# Designing a minibinder against the FMN reductase NtaB

The target is NtaB, an NADH-dependent FMN reductase from Bacilli, and the binder is a 94-residue miniprotein.

Target sequence: MDDRQFRNAMGKFATGVNVIATETDGEAYGMTANAFMSVSLDPKLIVISIGHQAKMLERIRQSGKFSVNVLSCEQQDVSMIFAGQKKTEEKFEFERLGDTPVVKDALCQLSCEVYNEHVEGDHVLFIGKVNDMTLADGDPLIFNCGKYRRLEEFAEAVQ

Starting binder: SDEEDALDEEELFALADLLAADEEQANAIKDAFREQDWLAYGMALEDLALSLQADAKENGTTYSPAERRFLRFYQYLADKLSELTGVSFATVDQ

The binder's third helix sits against the target's R4, R7, F143 and Y148, and its fourth helix against Q53, A83 and G84. The loop that follows runs past the target's M31 to N34 and on to R7 and D122.

All structures and outcomes here are computed predictions, not laboratory measurements. Every substitution is in the binder, and each variant is built on and compared with the current lead, initially the starting design.

## Variant 1

Problem: Loop residue D37 rests against the target's K147. What does D37→S do?

Solution: The prediction is about level, so the lead stays. Serine only grazes the target's G146 and K147, suggesting that the aspartate's contact contributes little.

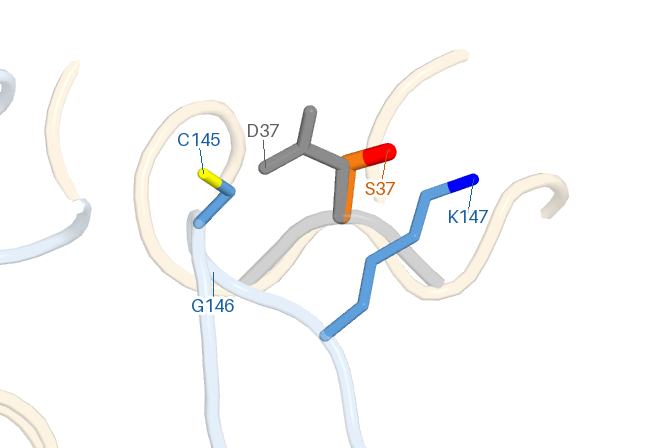
D37→S beside target C145, G146 and K147, with the old side chain gray, the new one orange and target residues blue. In every panel, a dashed line is a polar contact in that particular model; the text counts only contacts that most of the models share.

## Variant 2

Problem: In helix 3, E46 and D47 form salt bridges with target R7 and R4 respectively. Loop residue L84 packs against target T32, F143 and Y148. How do E46→Q, D47→T and L84→E fare together?

Solution: The modelled interaction gets weaker. Q46 still hydrogen-bonds to R7, T47 has no steady partner, and E84 adds hydrogen bonds to target Q85 and Y148. Losing the salt bridges or placing a charge among aromatic rings could each be responsible.

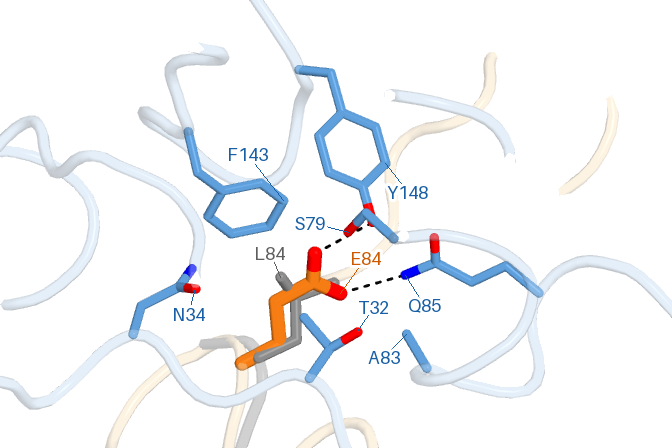
L84→E with target T32, N34, F143 and Y148.

## Variant 3

Problem: Loop residue E83 lies on target M31, A33 and I50 and hydrogen-bonds to the backbones of N34 and G51. What follows from E83→F?

Solution: Predicted binding hardly changes. The ring keeps the packing and adds target A54, while the G51 bond goes, so gain and loss may cancel.

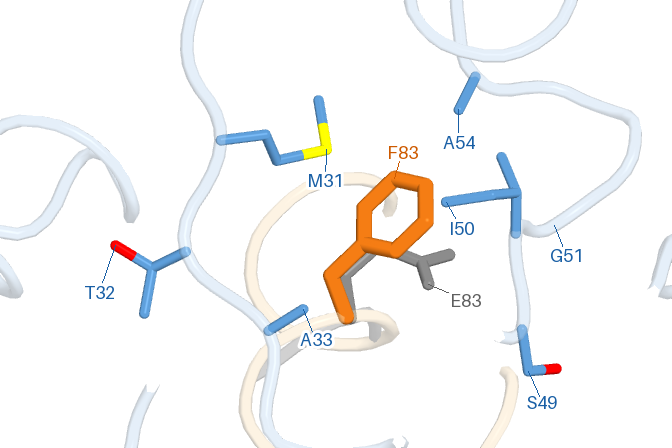
E83→F with target M31, A33, I50, G51 and A54.

## Variant 4

Problem: A6, in the binder's opening loop, just brushes target K87. Does A6→G matter?

Solution: The two designs are roughly tied in the prediction. Glycine is equally marginal there, so the lost methyl group probably does little.

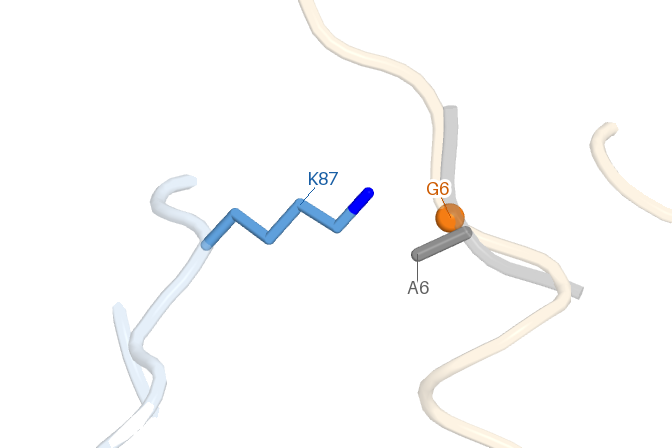
A6→G near target K87.

## Variant 5

Problem: L39, in helix 3, leans on target R7. What is the effect of L39→M?

Solution: This variant comes out ahead in the prediction and becomes the current lead. Methionine also leans on R7, and its flexible, unbranched chain may fit the arginine better, though the contacts do not settle this. A salt bridge appears between binder E11 and target K87, but it also appears in variants 1 to 3 without an overall gain.

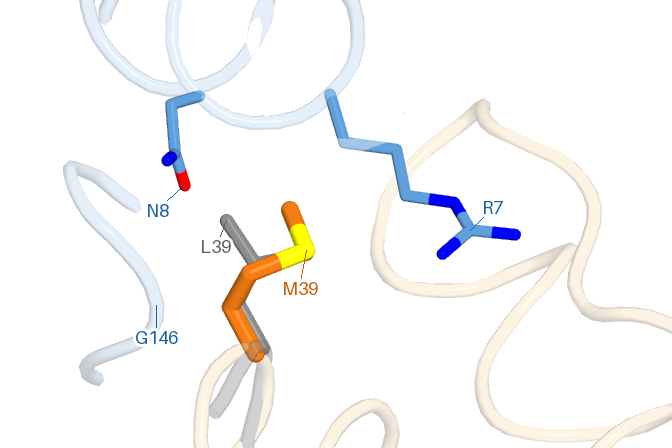
L39→M with target R7, N8 and G146.

## Variant 6

Problem: W38, in helix 3, packs against target M80, Q85, F143 and Y148. L77, in helix 4, touches target G84, and loop residue S88 hydrogen-bonds to target R7 and D122. What about W38→Y, L77→T and S88→T?

Solution: The modelled interaction holds steady, and M39 remains the only adopted change. Y38 loses just M80, T77 has no lasting contact, and T88 keeps both bonds. Retaining an aromatic ring at 38 and a hydroxyl at 88 probably preserves what matters.

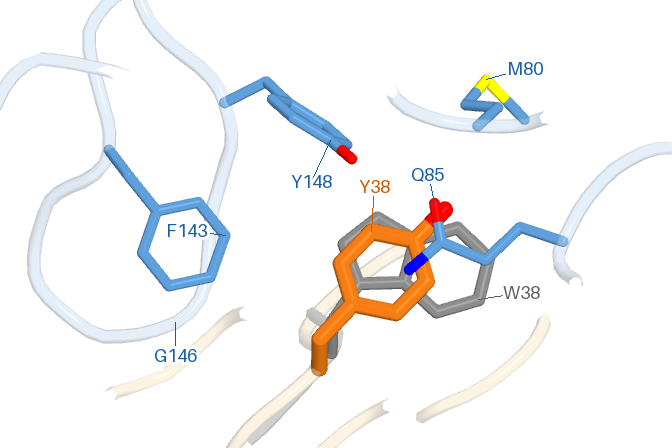
W38→Y with target M80, Q85, F143 and Y148.

## Variant 7

Problem: Y76, in helix 4, touches target G84. In the loop, L84 packs by the target's aromatic rings with a backbone bond to N34, and F89 lies on target R7. How does the combination Y76→R, L84→M and F89→R perform?

Solution: It is predicted to bind worse. R76 lands near target K55 and R89 near target R7, while M84 adds target V17 but loses the N34 bond. Repulsion between positive charges is a plausible cause, though no substitution is isolated.

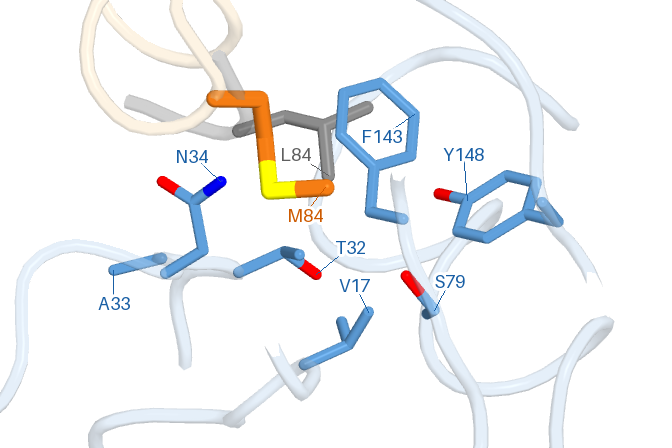
L84→M with target V17, T32, N34, F143 and Y148.

## Variant 8

Problem: M39 contacts target R7, Y76 contacts target G84, and L81, in helix 4, skims target Q85. What happens with M39→D, Y76→E and L81→D?

Solution: The prediction shows no clear difference, and the lead is kept. D39 hydrogen-bonds to the backbone of target G146, E76 pairs with target K55, and D81 finds no steady partner. These polar gains may offset lost packing, including that of binder L84 on target Y148.

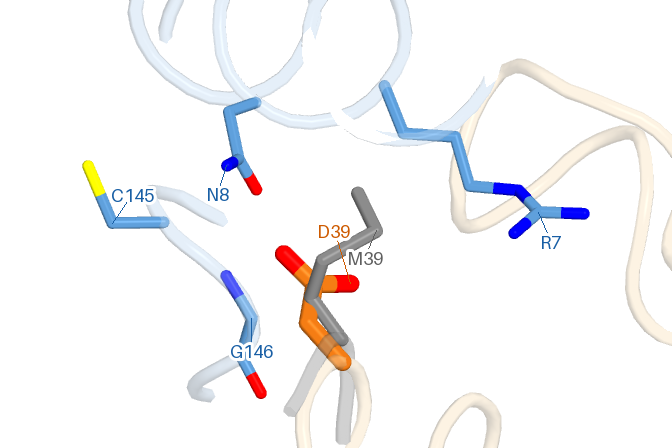
M39→D with target R7, N8, C145 and G146.

## Variant 9

Problem: K80, in helix 4, lies across target A83 and G84. What does K80→S change?

Solution: The variant falls behind in the prediction. Serine touches A83 but not G84, and binder G86 loses its backbone bond to target N34. Lysine's long hydrocarbon stem probably covers this patch in a way serine cannot.

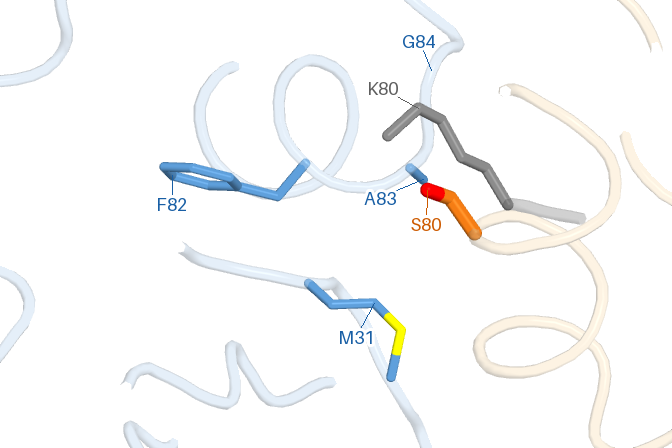
K80→S with target F82, A83 and G84.

## Variant 10

Problem: D37 touches target K147 without forming a salt bridge. How does D37→E compare?

Solution: Predicted binding is much the same. The longer acid does form a salt bridge with K147, but such pairs often yield little when water competes for them. Together with variant 1, this suggests a tolerant position.

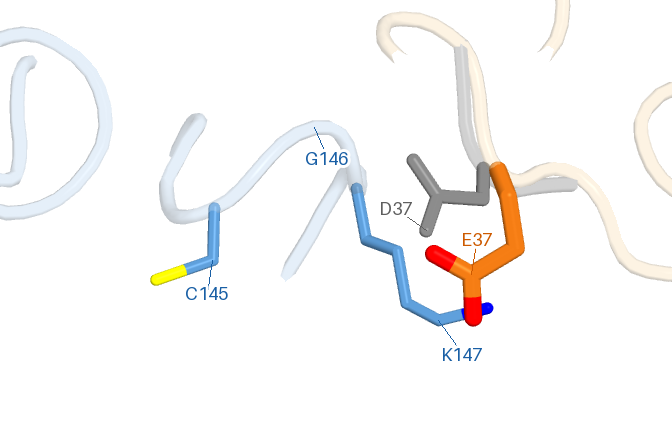
D37→E with target C145, G146 and K147.

## Variant 11

Problem: S88 hydrogen-bonds to target D122 through its side chain and to target R7 through its backbone. What comes of S88→V?

Solution: The modelled interaction weakens. Valine keeps the R7 bond but cannot bond to D122. The similarly shaped threonine keeps both in variant 6, which points to the missing hydroxyl as the cause.

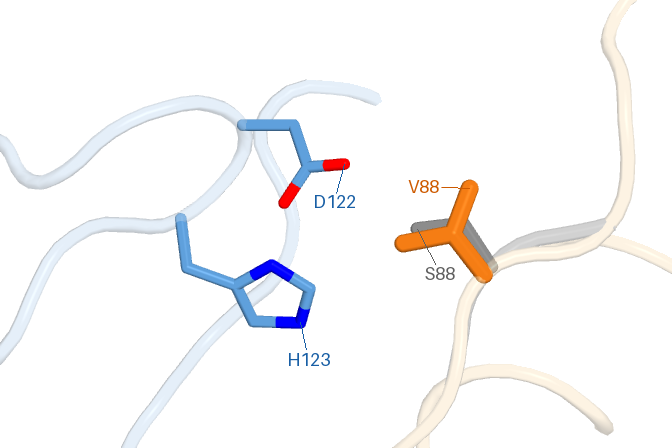
S88→V with target D122 and H123.

## Variant 12

Problem: D47 pairs with target R4, K80 covers target A83 and G84, and loop residue T85 touches target F143. Where do D47→E, K80→E and T85→V leave the design?

Solution: It comes out behind in the prediction. V85 keeps F143, but E47 loses its salt bridge and E80 loses G84. The latter echoes variant 9, although the blame cannot be divided here.

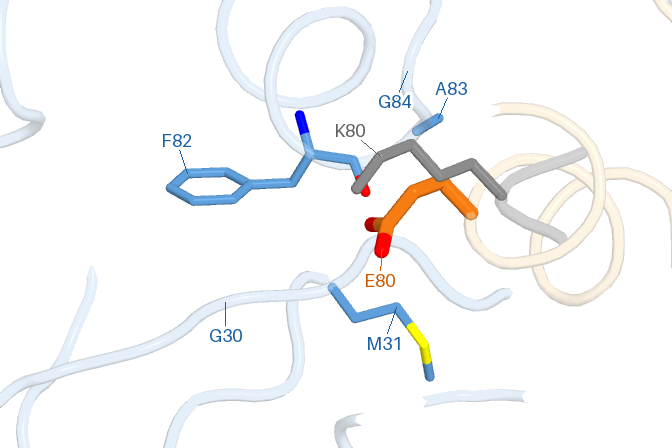
K80→E with target M31, F82, A83 and G84.

## Variant 13

Problem: In the current lead, E83 packs on target M31 and A54 and bonds to the backbones of N34 and G51. What is the result of E83→R?

Solution: This design is predicted to bind far worse. Arginine loses the G51 bond, binder L84 leaves target T32, and binder G86 loses target N34. Phenylalanine gives up the G51 bond without penalty, so arginine's length and positive charge are likelier culprits, perhaps by unsettling the loop.

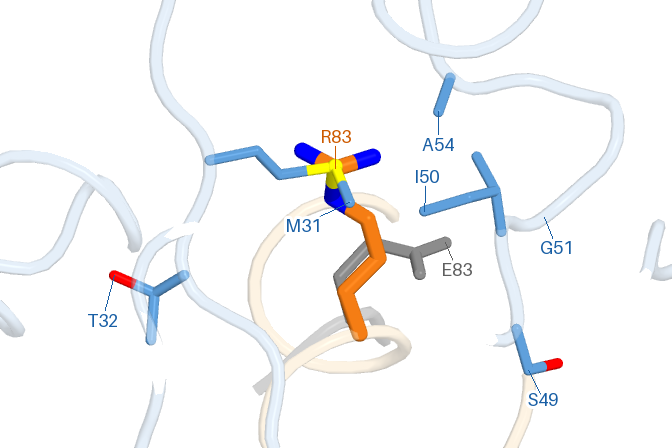
E83→R with target M31, T32, G51 and A54.

## Variant 14

Problem: M43, in helix 3, rests on target R4, E83 on target M31 and A54, and F89 on target R7. How do M43→N, E83→N and F89→Y work out?

Solution: The modelled interaction gets stronger, and all three pass into the current lead. N43 hydrogen-bonds to R4 and R7. N83 packs on target M31 and A33 and retains the N34 and G51 bonds. Y89 stays on R7 and adds a backbone bond to target Q53. The added hydrogen bonds may explain the gain, but no single substitution can be credited.

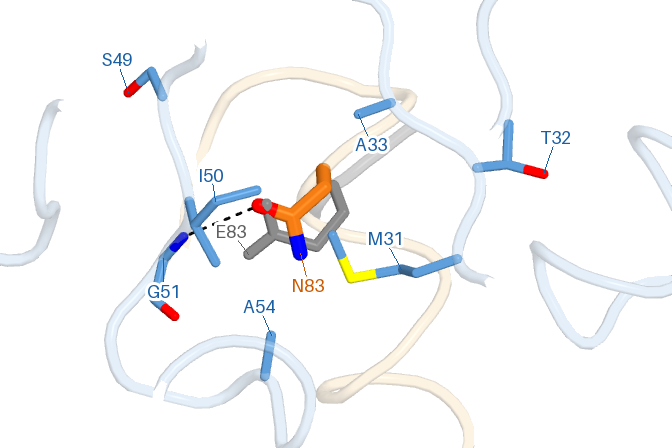
E83→N with target M31, A33, G51 and A54.

## Variant 15

Problem: Loop residue V87 packs against target F6 and R7. What does V87→Q bring?

Solution: It is predicted to bind better and takes over as the current lead. Glutamine gives up that packing, and its backbone hydrogen-bonds to target H123. Binder A78 meets target Q53, while binder L77 leaves target G84. Since the new bond uses the backbone, the benefit may come from a repositioned loop.

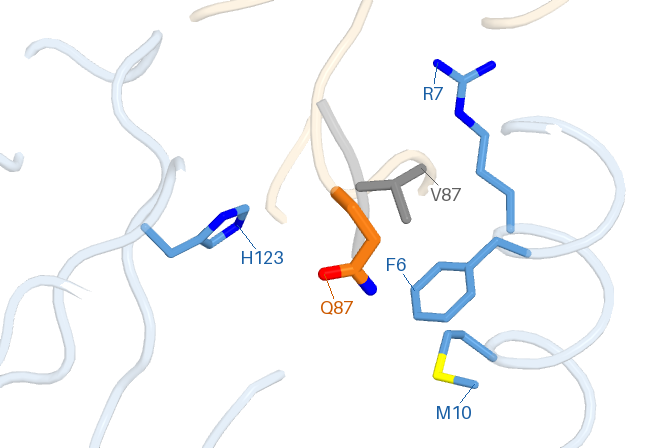
V87→Q with target F6, R7, M10 and H123.

## Variant 16

Problem: D79, in helix 4, now rests on target K55 and hydrogen-bonds to its backbone. What is the effect of D79→N?

Solution: The prediction puts this variant behind. Asparagine only grazes K55 and its neighbors, and binder A78 loses target Q53. With size nearly unchanged, the negative charge is probably what holds aspartate there.

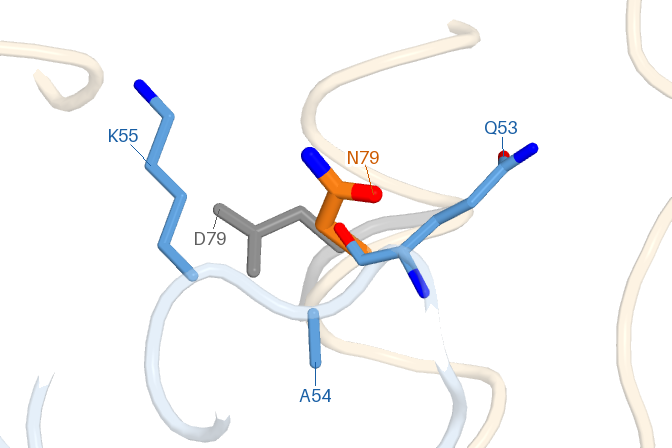
D79→N with target Q53, A54 and K55.

## Variant 17

Problem: E11, in helix 1, pairs with target K87, L81 packs on target Q85, and Q87 bonds to target H123. What follows from E11→L, L81→V and Q87→M?

Solution: The modelled interaction becomes much weaker. L11 loses the salt bridge, V81 merely brushes target A83, and M87 trades H123 for packing on target F6, R7 and M10. Binder D79 also leaves target K55. Several lost polar contacts probably add up, with their shares unknown.

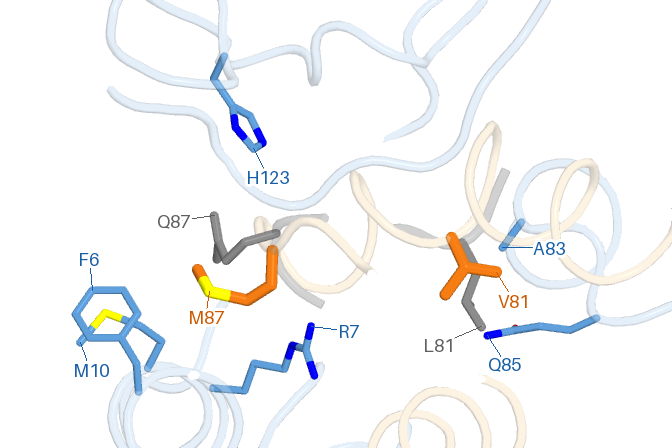
Q87→M and L81→V with target F6, R7, M10, Q85 and H123.

## Variant 18

Problem: Loop residue D8 barely reaches target K87, D79 holds target K55, and K80 covers target A83 and G84 near R59. How do D8→V, D79→R and K80→Y fare?

Solution: They come out far behind in the prediction. V8 stays marginal, R79 puts a positive charge near K55, Y80 loses G84, and binder E11 parts from K87. Variants 9 and 16 make positions 80 and 79 the likely suspects.

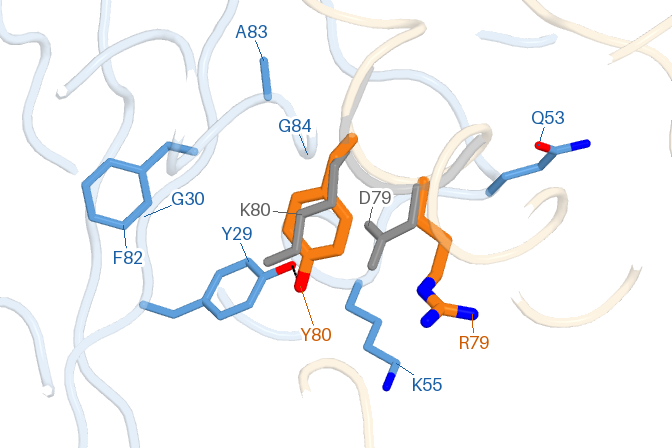
K80→Y and D79→R with target Q53, K55, A83 and G84.

## The final design and what the target wants

The best design is variant 15, carrying L39→M, M43→N, E83→N, V87→Q and F89→Y. It is predicted to bind far better than the start, with a confidently modelled interface.

Final binder: SDEEDALDEEELFALADLLAADEEQANAIKDAFREQDWMAYGNALEDLALSLQADAKENGTTYSPAERRFLRFYQYLADKLSNLTGQSYATVDQ

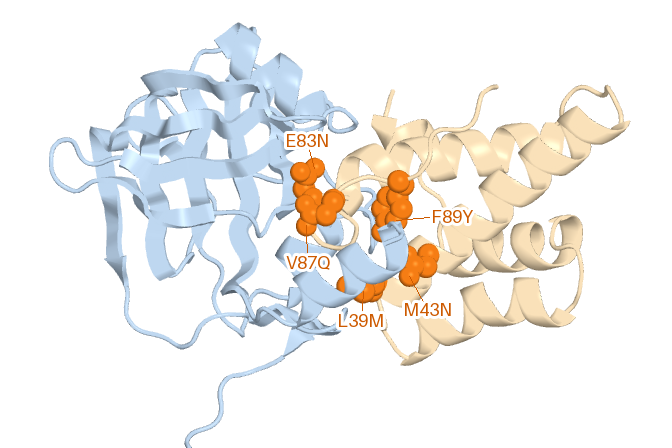
The final complex, with the target pale blue, the binder pale orange and side chains that differ from the start as orange spheres.

The predictions favor a binder that meets the target's positive surface with acidic and polar groups. The best design sets N43, E46 and D47 against target R4 and R7, with methionine preferred over leucine at 39, and D79 against target K55. Its aromatic residue at 38 and leucine at 84 cover target F143 and Y148. Lysine at 80 does better than each replacement tried, apparently by spanning target A83 and G84.

In the binder's closing loop, the predictions favor glutamine over valine at 87 and a hydroxyl at 88 for target D122. N83 and Y89 arrive together with N43, so their separate worth is unknown. Binder positions 6 and 37 appear tolerant.

The main things to avoid are arginine at 83, loss of the acid at 79 and loss of the hydroxyl at 88. New positive charges facing target K55 or R7 also look unfavorable, although that evidence comes from combined substitutions.